# Side-chain swaps in a minibinder for a methyltransferase family protein

The target was a methyltransferase family protein from *Natranaerovirga pectinivora*.

Target sequence: MKEVFNNIDLPFNANTFDIISNRHESFDAGEVRRILKDGGYFITQQVGSRNNNDLSKKLLDNFQPQCPEYNLKHQKELLINEGFNIVFENEVLTQTFFYDLGALVYLAKIIEWEFPGFSVDTCFDKLCDLQTDLIEKGYISAIQHRFIIVAQKV

Starting binder: MSSSSSDRDAQRARLLRLLLASVRKAARFSDYGGDDEEAYEELRAELVRLYERYSRRVRRRRR

A model of the two together, with the target as the first chain:
Amino acid sequence: MKEVFNNIDLPFNANTFDIISNRHESFDAGEVRRILKDGGYFITQQVGSRNNNDLSKKLLDNFQPQCPEYNLKHQKELLINEGFNIVFENEVLTQTFFYDLGALVYLAKIIEWEFPGFSVDTCFDKLCDLQTDLIEKGYISAIQHRFIIVAQKV
Amino acid sequence: MSSSSSDRDAQRARLLRLLLASVRKAARFSDYGGDDEEAYEELRAELVRLYERYSRRVRRRRR
């Protein structure tokens, strides 16, 4: 798919959809509202800013989250301010487990916004420490931050 | 701590060999598929460079 517009100029007419579903992608609340019909629903599942933070702190010196307030509270307020009624909300912090350091290294390479400045070279001493942890404890854990909002255009 | 600098370099070279194999496995079974090929190749190249660096350091200290 070729991107012709930025996120605030979607290629859809106003009042087109009954339901918009969104998962792990940013959204523009104004554009979502515009393309929804009156009484339509916006369903979004998101990764919060606390995701993998415990792991990032172990890998990176002076780690600071890039978007520290990306959470249910602030995204809910954004939707309310745009004229949505919140029908359902939930936010959880769970854990995932790594049993293999290579899987962890690969993840850190792919989702680079959660591991700013990560490279095997610059983080190698920390990776050695994590390998020791893996041998001693059998796993390395990481926080999984998820939230969901179901909002209705009113 | 009783580990020498040469012992530490040898441990690092061994870890890098393990990472080369395990990263390839992780990439092969990734749900992201072909979109991650560039990321895998960059990571592999970095691991090879580091392995050669620490292997050279181990050889130099044995001499």
């Amino acid at each position: 798919m070729k991107e012709v517009f930025n996120n605030i100029d979607l290629p859809f007419n106003a009042n087109t959809f009954d339901i918009i579903s969104n998962r792990h992608e940013s959204f523009d609340a104004g554009e979502v509202r515009r393309i929804l019909k009156d009484g339509g629903y916006f369903i979004t599942q998101q990764v919060g800013s606390r995701n993998n933070n415990d792991l990032s702190k172990k890998l990176l010196d002076n780690f600071q989250p890039q978007c520290p307030e990306y959470n249910l509270k602030h995204q809910k307020e954004l939707l309310i301010n745009e004229g949505f009624n919140i029908v359902f909300e939930n936010e959880v912090l769970t854990q995932t487990f790594f049993y293999d350091l290579g899987a962890l290294v690969y993840l850190a390479k792919i989702i680079e916004w959660e591991f700013p400045g990560f490279s095997v070279d610059t983080c190698f001493d920390k990776l050695c420490d994590l390998q020791t942890d893996l041998i001693e404890k059998g796993y390395i854990s990481a926080i999984q931050h998820r939230f969901i909002i179901v909002a209705q255009k009113v | 701590m009783s580990s020498s600098s040469s012992d530490r370099d040898a441990q690092r070279a061994r870890l890098l060999r393990l990472l080369l194999a395990s990263v390839r496995k992780a990439a092969r079974f990734s749900d992201y598929g072909g979109d991650d090929e560039e990321a895998y190749e960059e990571l592999r190249a970095e691991l090879v460079r580091l392995y050669e660096r620490y292997s050279r350091r181990v050889r130099r200290r044995r001499r």

All structures and binding effects described here were predicted by computation, and none was measured.

## The second helix and the target's Val120

The first swap, L50V, shortened the binder's Leu50, which lay against the target's Val120 and Asp121. Put simply, it was predicted to make the binder stick far less tightly. Val50 still touched Asp121 but no longer met Val120, so leucine's extra reach probably mattered.

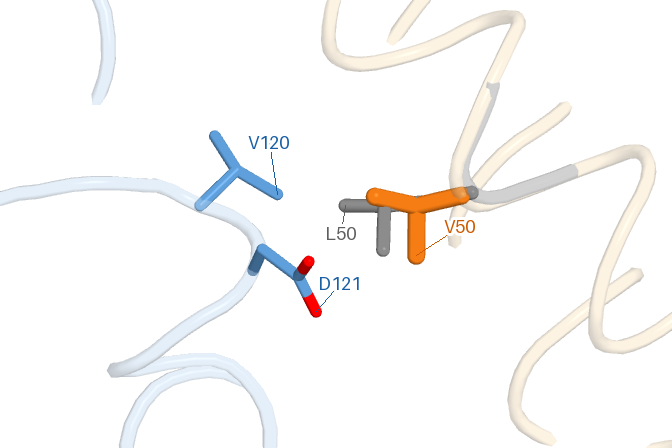
L50V beside the target's Val120 and Asp121, with the old side chain in gray, the new one in orange and target residues in blue. Only one of the repeated predictions is pictured each time, with dashes for its possible hydrogen bonds; the description keeps to bonds found in a majority of the models.

L47I changed the branching of the binder's Leu47, another neighbor of the target's Val120. The predicted effect was a tighter hold, and this variant became the parent sequence. Ile47 kept the Val120 contact, while the binder's Leu19 gained one with the target's Val105. The new shape may have helped the two binder helices settle together against the target.

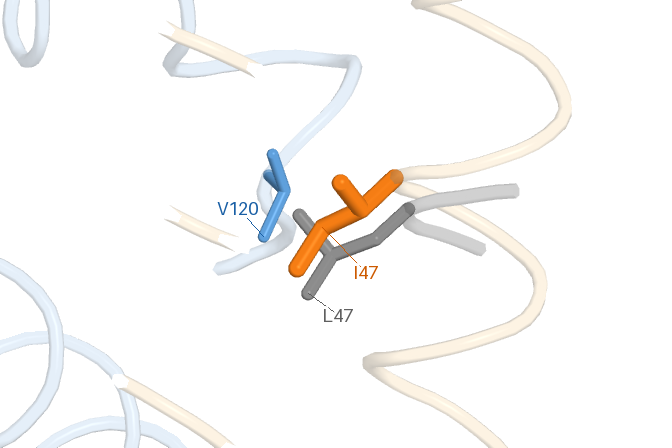
L47I with the target's Val120.

## The loop and the faces of both helices

Y32G removed the side chain of the binder's Tyr32, a loop residue resting on the target's Ile110. With this swap, predicted binding came out about equal to the parent's. Gly32 made no lasting target contact, but the binder's Ser30 gained a hydrogen bond to the target's Tyr106. The ring was apparently dispensable here.

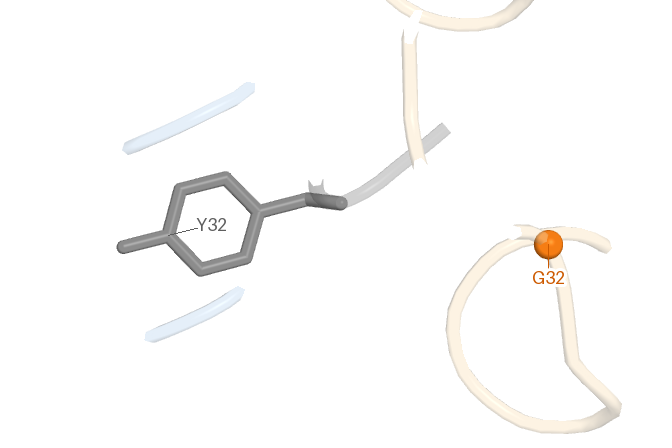
Y32G, with the old binder laid onto the new pose and no target residue close enough to draw.

L19K put a charge in place of the binder's Leu19, which sat in the first helix against the target's Leu101 and Val105. This variant was predicted to bind far worse. Its placement on the target was too uncertain to yield contacts, but burying lysine's charge among hydrophobic groups would likely be costly.

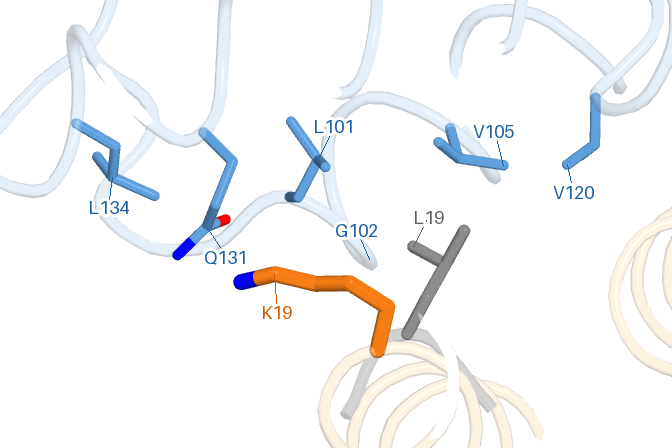
L19K laid onto the earlier design's pose, near target residues including Leu101, Val105 and Val120.

L43A trimmed the binder's Leu43, which touched the target's Val105, Tyr106 and Lys109. Versus the parent sequence, it was predicted to bind about equally well. Ala43 kept only Lys109, and the binder's Glu46 lost its hydrogen bond to the backbone of the target's Asp121. However, Glu46 gained a salt bridge to Lys109 and the binder's Ala39 reached the target's Ile110, which may have offset the losses.

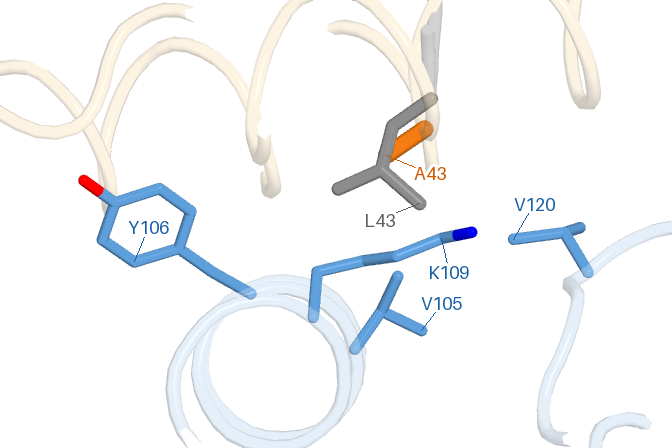
L43A with the target's Val105, Tyr106, Lys109 and Val120.

I47F placed a ring where the binder's Ile47 met the target's Val120. The binder was predicted to stick much less tightly as a result. Phe47 still touched Val120, but the contact that had arrived with isoleucine, between the binder's Leu19 and the target's Val105, disappeared. The ring was probably too bulky to let the helices sit as before.

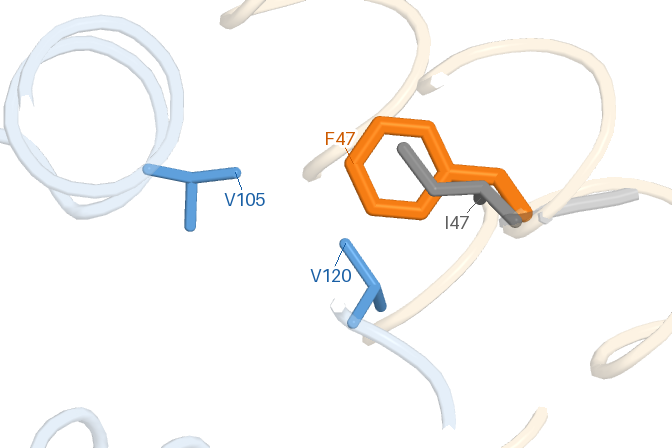
I47F with the target's Val105 and Val120.

## Around Tyr106 and the binder's edges

E38R reversed the charge of the binder's Glu38, which had no persistent contact with the target. The modelled hold became tighter, and this variant took over as the parent sequence. Arg38 formed a salt bridge with the target's Glu112, despite lying near the target's positive Lys109. The binder's Asp36 also gained a backbone hydrogen bond to the target's Tyr106, and the binder's Ala39 settled against Tyr106 and Ile110. The gain could have come from the bridge, from removing an acid near Glu112, or from this closer seating of the helix.

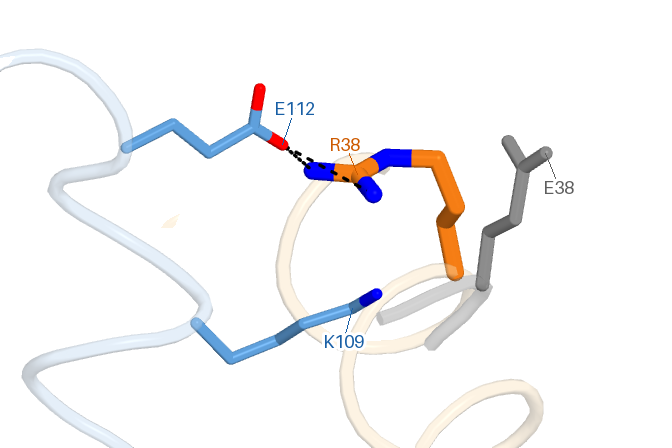
E38R with the target's Lys109 and Glu112.

Y32D replaced the binder's Tyr32, still against the target's Ile110, with an acid. Predicted binding came out weaker than the parent's. Asp32 found no stable partner on the target, and the binder's Ala39 lost touch with the target's Tyr106 and Ile110. Glycine had been tolerated, though in an earlier parent, so aspartate may have unsettled the loop in a way that simply losing the ring did not.

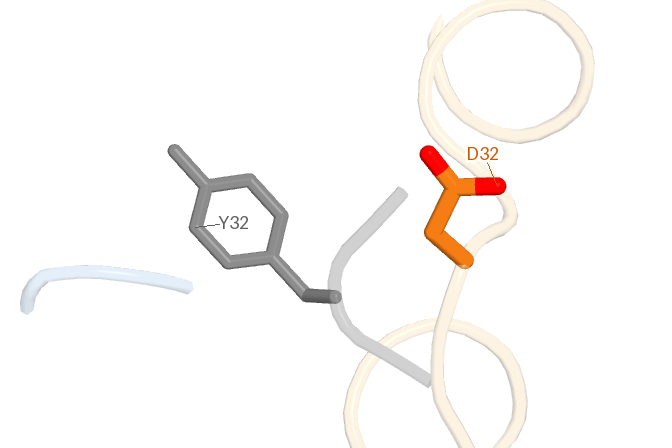
Y32D, with the old binder laid onto the new pose and no target residue near enough to show.

D36G removed the side chain of the binder's Asp36, which hydrogen-bonded to the target's Tyr106 through both side chain and backbone. The variant was predicted to bind about the same. Gly36 preserved the backbone bond, and the binder's Tyr32 took up a contact with Tyr106 as its Ser30 lost one. The acidic side chain seemed to be optional.

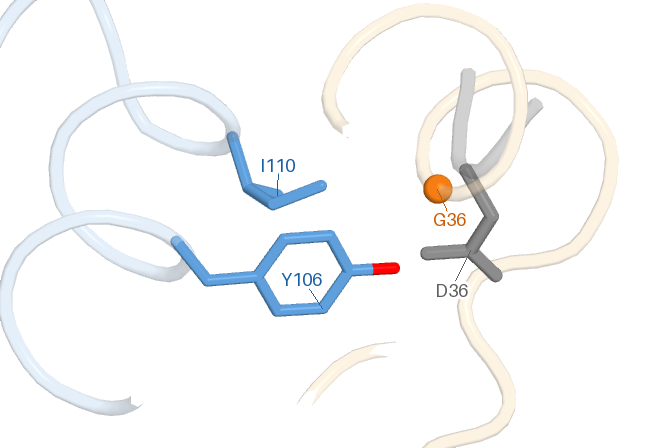
D36G with the target's Tyr106 and Ile110.

R63A changed the binder's last residue, Arg63, which had no regular contact with the target. Against the parent sequence, predicted binding was essentially level. Ala63 did not engage the target either, as one would expect of a tail outside the interface.

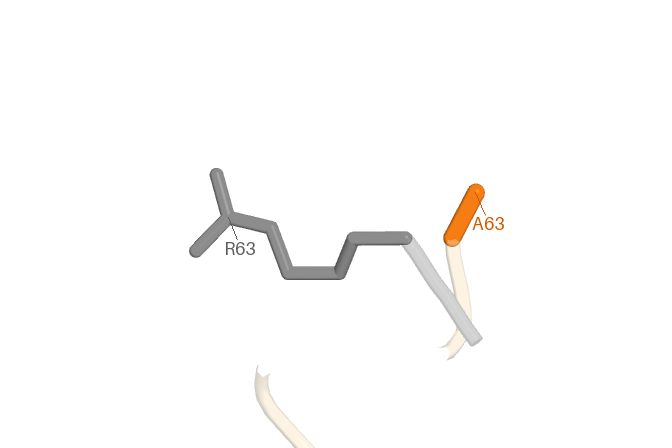
R63A, with no target residue close enough to draw.

E37D shortened the binder's Glu37, another residue without a lasting target contact. In short, the binder was predicted to stick much as before. Asp37 lay against the target's Tyr106 and hydrogen-bonded to it, while the binder's Asp36 and Ala39 lost their links to that residue. It looked like an exchange of partners with no net gain.

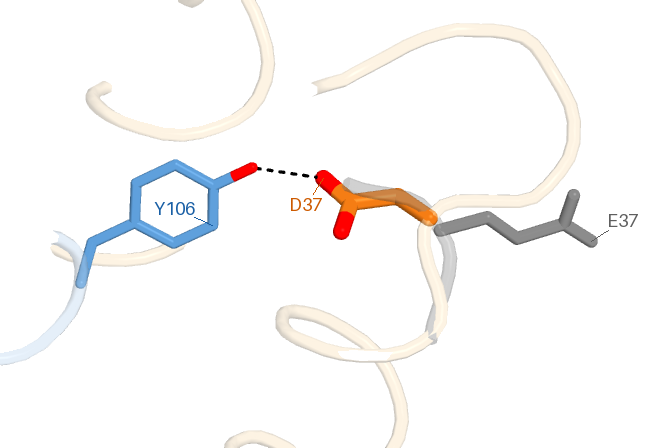
E37D with the target's Tyr106.

S22D introduced an acid at the binder's Ser22, which in this parent only grazed the target's Asp100 and Gly102. The predicted hold was neither appreciably tighter nor looser. Asp22 sat against Asp100, bringing like charges together. A new salt bridge between the binder's Glu46 and the target's Lys109 may have compensated, or water may have screened the repulsion.

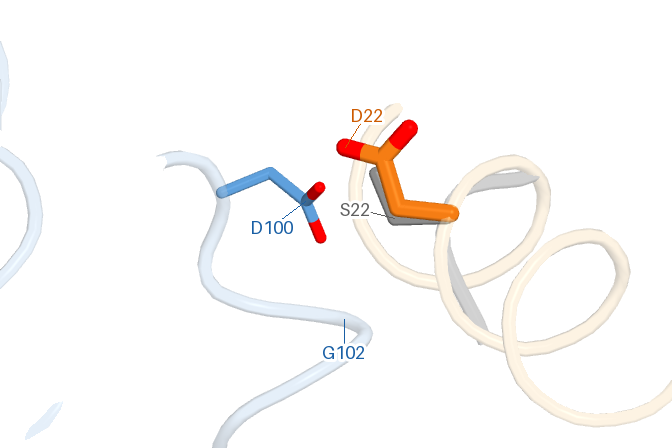
S22D with the target's Asp100 and Gly102.

D36I put a branched hydrophobic residue in place of the binder's Asp36, a hydrogen-bonding partner of the target's Tyr106. With it, computed binding came out weaker than the parent's. Ile36 only brushed Tyr106, and the binder's Ala39 came away from both that residue and the target's Ile110. Since glycine had been tolerated, isoleucine's bulk probably hindered the close approach of this end of the helix.

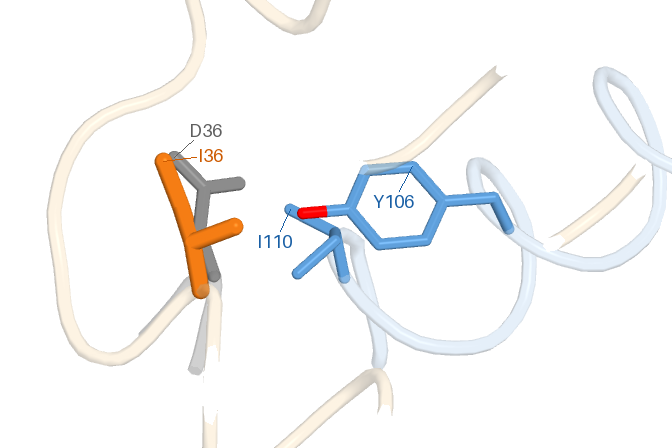
D36I with the target's Tyr106 and Ile110.

## The first helix and the target's Leu101 to Val105

V23R brought a long, charged side chain to the binder's Val23, which rested on the target's Gly102 and Val105. This variant was predicted to bind far worse. Arg23 made only glancing contact with the target's Asp100, and the binder's Ala27 and Ser30 left the target's Tyr106. The binder's Arg8 and Gln11 newly met the target's Asp125 and Cys128, respectively, suggesting that the helix had shifted because arginine could not fit the snug site over Gly102.

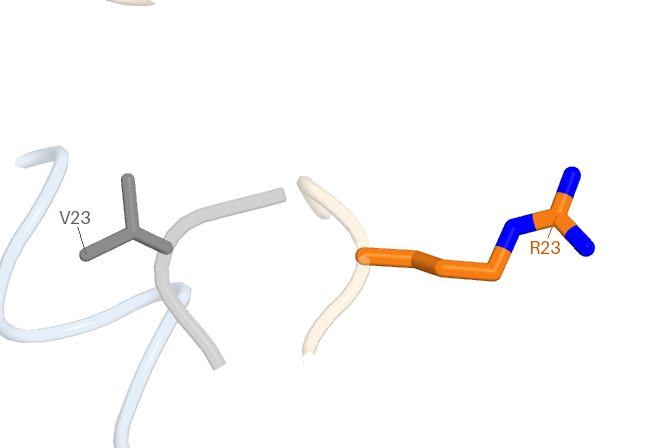
V23R, with the old binder laid onto the new pose and no target residue within drawing range.

L19W enlarged the binder's Leu19, the neighbor of the target's Leu101 and Val105. Versus the parent sequence, it was predicted to bind worse. Trp19 spread across the target's Leu101, Val120, Phe124, Leu127 and Cys128 and hydrogen-bonded to its Gln131. But the Val105 contact went, the binder's Leu15 lost Phe124 and Cys128, and the binder's Arg12 lost Cys128. The large ring seemed to win its contacts by displacing its neighbors.

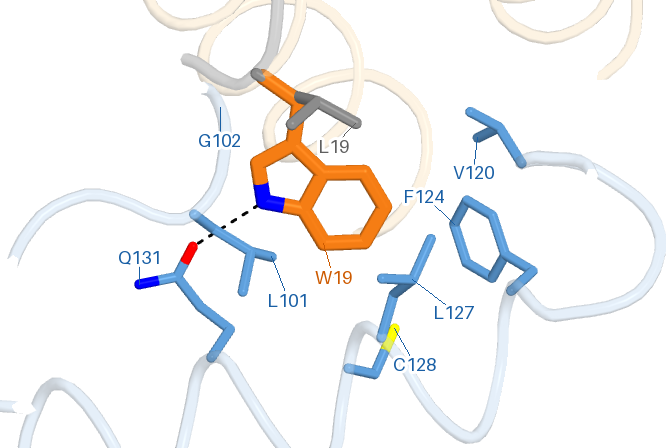
L19W among target residues including Leu101, Val120, Phe124, Cys128 and Gln131.

## Charged positions and hydrophobic packing across the helices

R38W replaced the binder's Arg38, which bridged to the target's Glu112 and lay near its Lys109. The binder was predicted to stick about as tightly as before. Trp38 rested against both residues, and the binder's Asp36 reached the target's Ile110. The salt bridge was therefore probably not essential: arginine and tryptophan both removed the original acid and were long enough to reach the target.

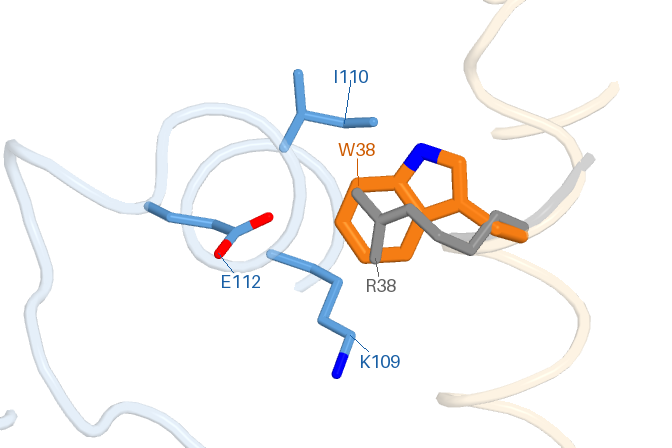
R38W with the target's Lys109, Ile110 and Glu112.

E46W replaced the binder's Glu46, which touched the target's Ser119 and Val120 and hydrogen-bonded to the backbone of Val120 and Asp121. The predicted effect was a looser hold. Trp46 lay against the target's Lys109, Ser119 and Val120 but made neither hydrogen bond, and the binder's Glu42 ended up near the like charge of the target's Glu112. Extra contact surface apparently could not replace a carboxylate suited to backbone NH groups.

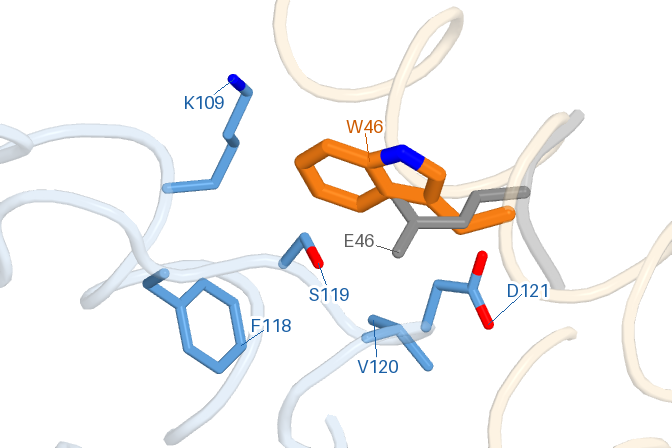
E46W with target residues including Lys109, Ser119, Val120 and Asp121.

L19A cut back the binder's Leu19, removing most of the side chain that met the target's Leu101 and Val105. Predicted binding came out far weaker than the parent's. Ala19 merely skimmed the target's Gly102, and farther away the binder's Ala39 lost the target's Tyr106 and Ile110. Together with lysine and tryptophan, this suggested a site that needed a medium-sized hydrophobic residue.

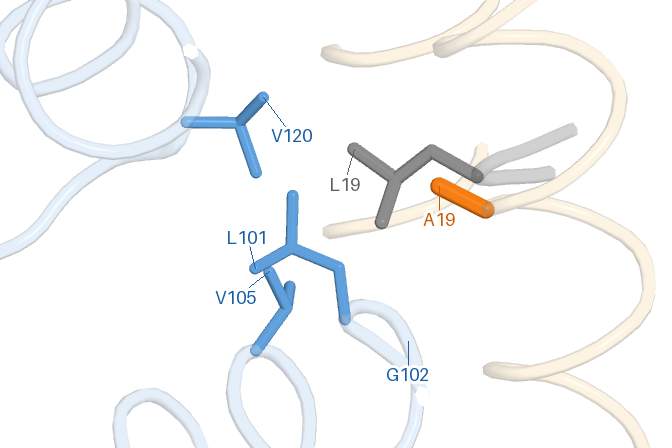
L19A with the target's Leu101, Gly102, Val105 and Val120.

E46L put leucine in place of the binder's Glu46, the residue hydrogen-bonded to the target's backbone at Val120 and Asp121. This variant was predicted to bind far worse. Leu46 touched both residues without bonding to them, and the binder's Ile47 lost Val120. As with tryptophan, the likely cost was leaving polar backbone groups without a partner.

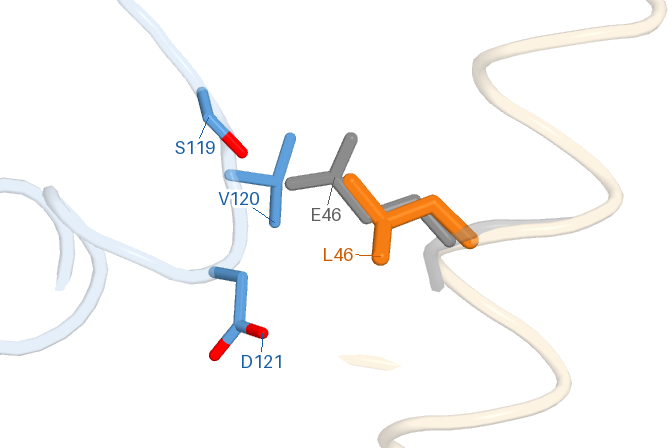
E46L with the target's Ser119, Val120 and Asp121.

## What the target wanted from a binder

The best design carried L47I and E38R. It was predicted to bind far better than the starting binder, with a confidently modelled interface.

Final binder: MSSSSSDRDAQRARLLRLLLASVRKAARFSDYGGDDERAYEELRAEIVRLYERYSRRVRRRRR

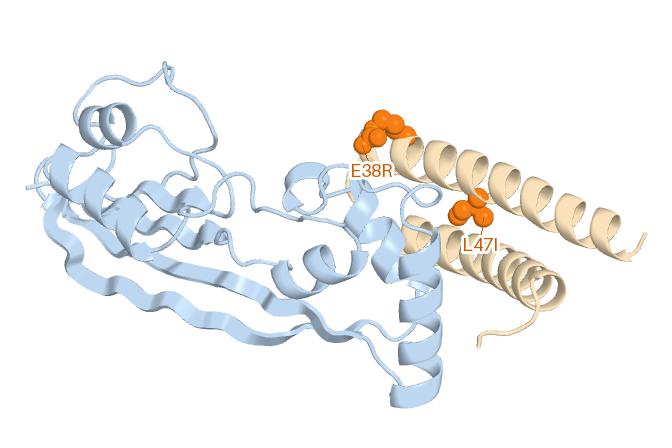
The final complex, with the target in pale blue, the binder in pale orange and the side chains that differ from the start as orange spheres.

The predictions favored closely fitted aliphatic residues on the binder: Leu19 against the target's Leu101 and Val105, Val23 over its Gly102 and Val105, and Ile47 and Leu50 against its Val120. They also favored the binder's Glu46 as a hydrogen-bonding partner for the target's backbone at Val120 and Asp121. At binder position 38, beside the target's Lys109 and Glu112, arginine was preferred to glutamate, and tryptophan did about as well as arginine.

The binder's Arg12, Leu15, Leu16 and Tyr54 covered the target's Phe124, and its Arg12 and Arg53 paired with the target's Asp125 and Asp121, respectively, but none was swapped, so their importance remained untested. Binder positions 22, 37, 43 and 63 tolerated the one swap tried at each, and 32 and 36 accepted glycine.

On the binder, the predictions argued against long charged residues at 19 or 23, large rings at 19 or 47, shorter side chains at 19 or 50, hydrophobic replacements at 46, aspartate at 32 and isoleucine at 36. Above all, they favored side chains that fitted their sites without displacing their neighbors.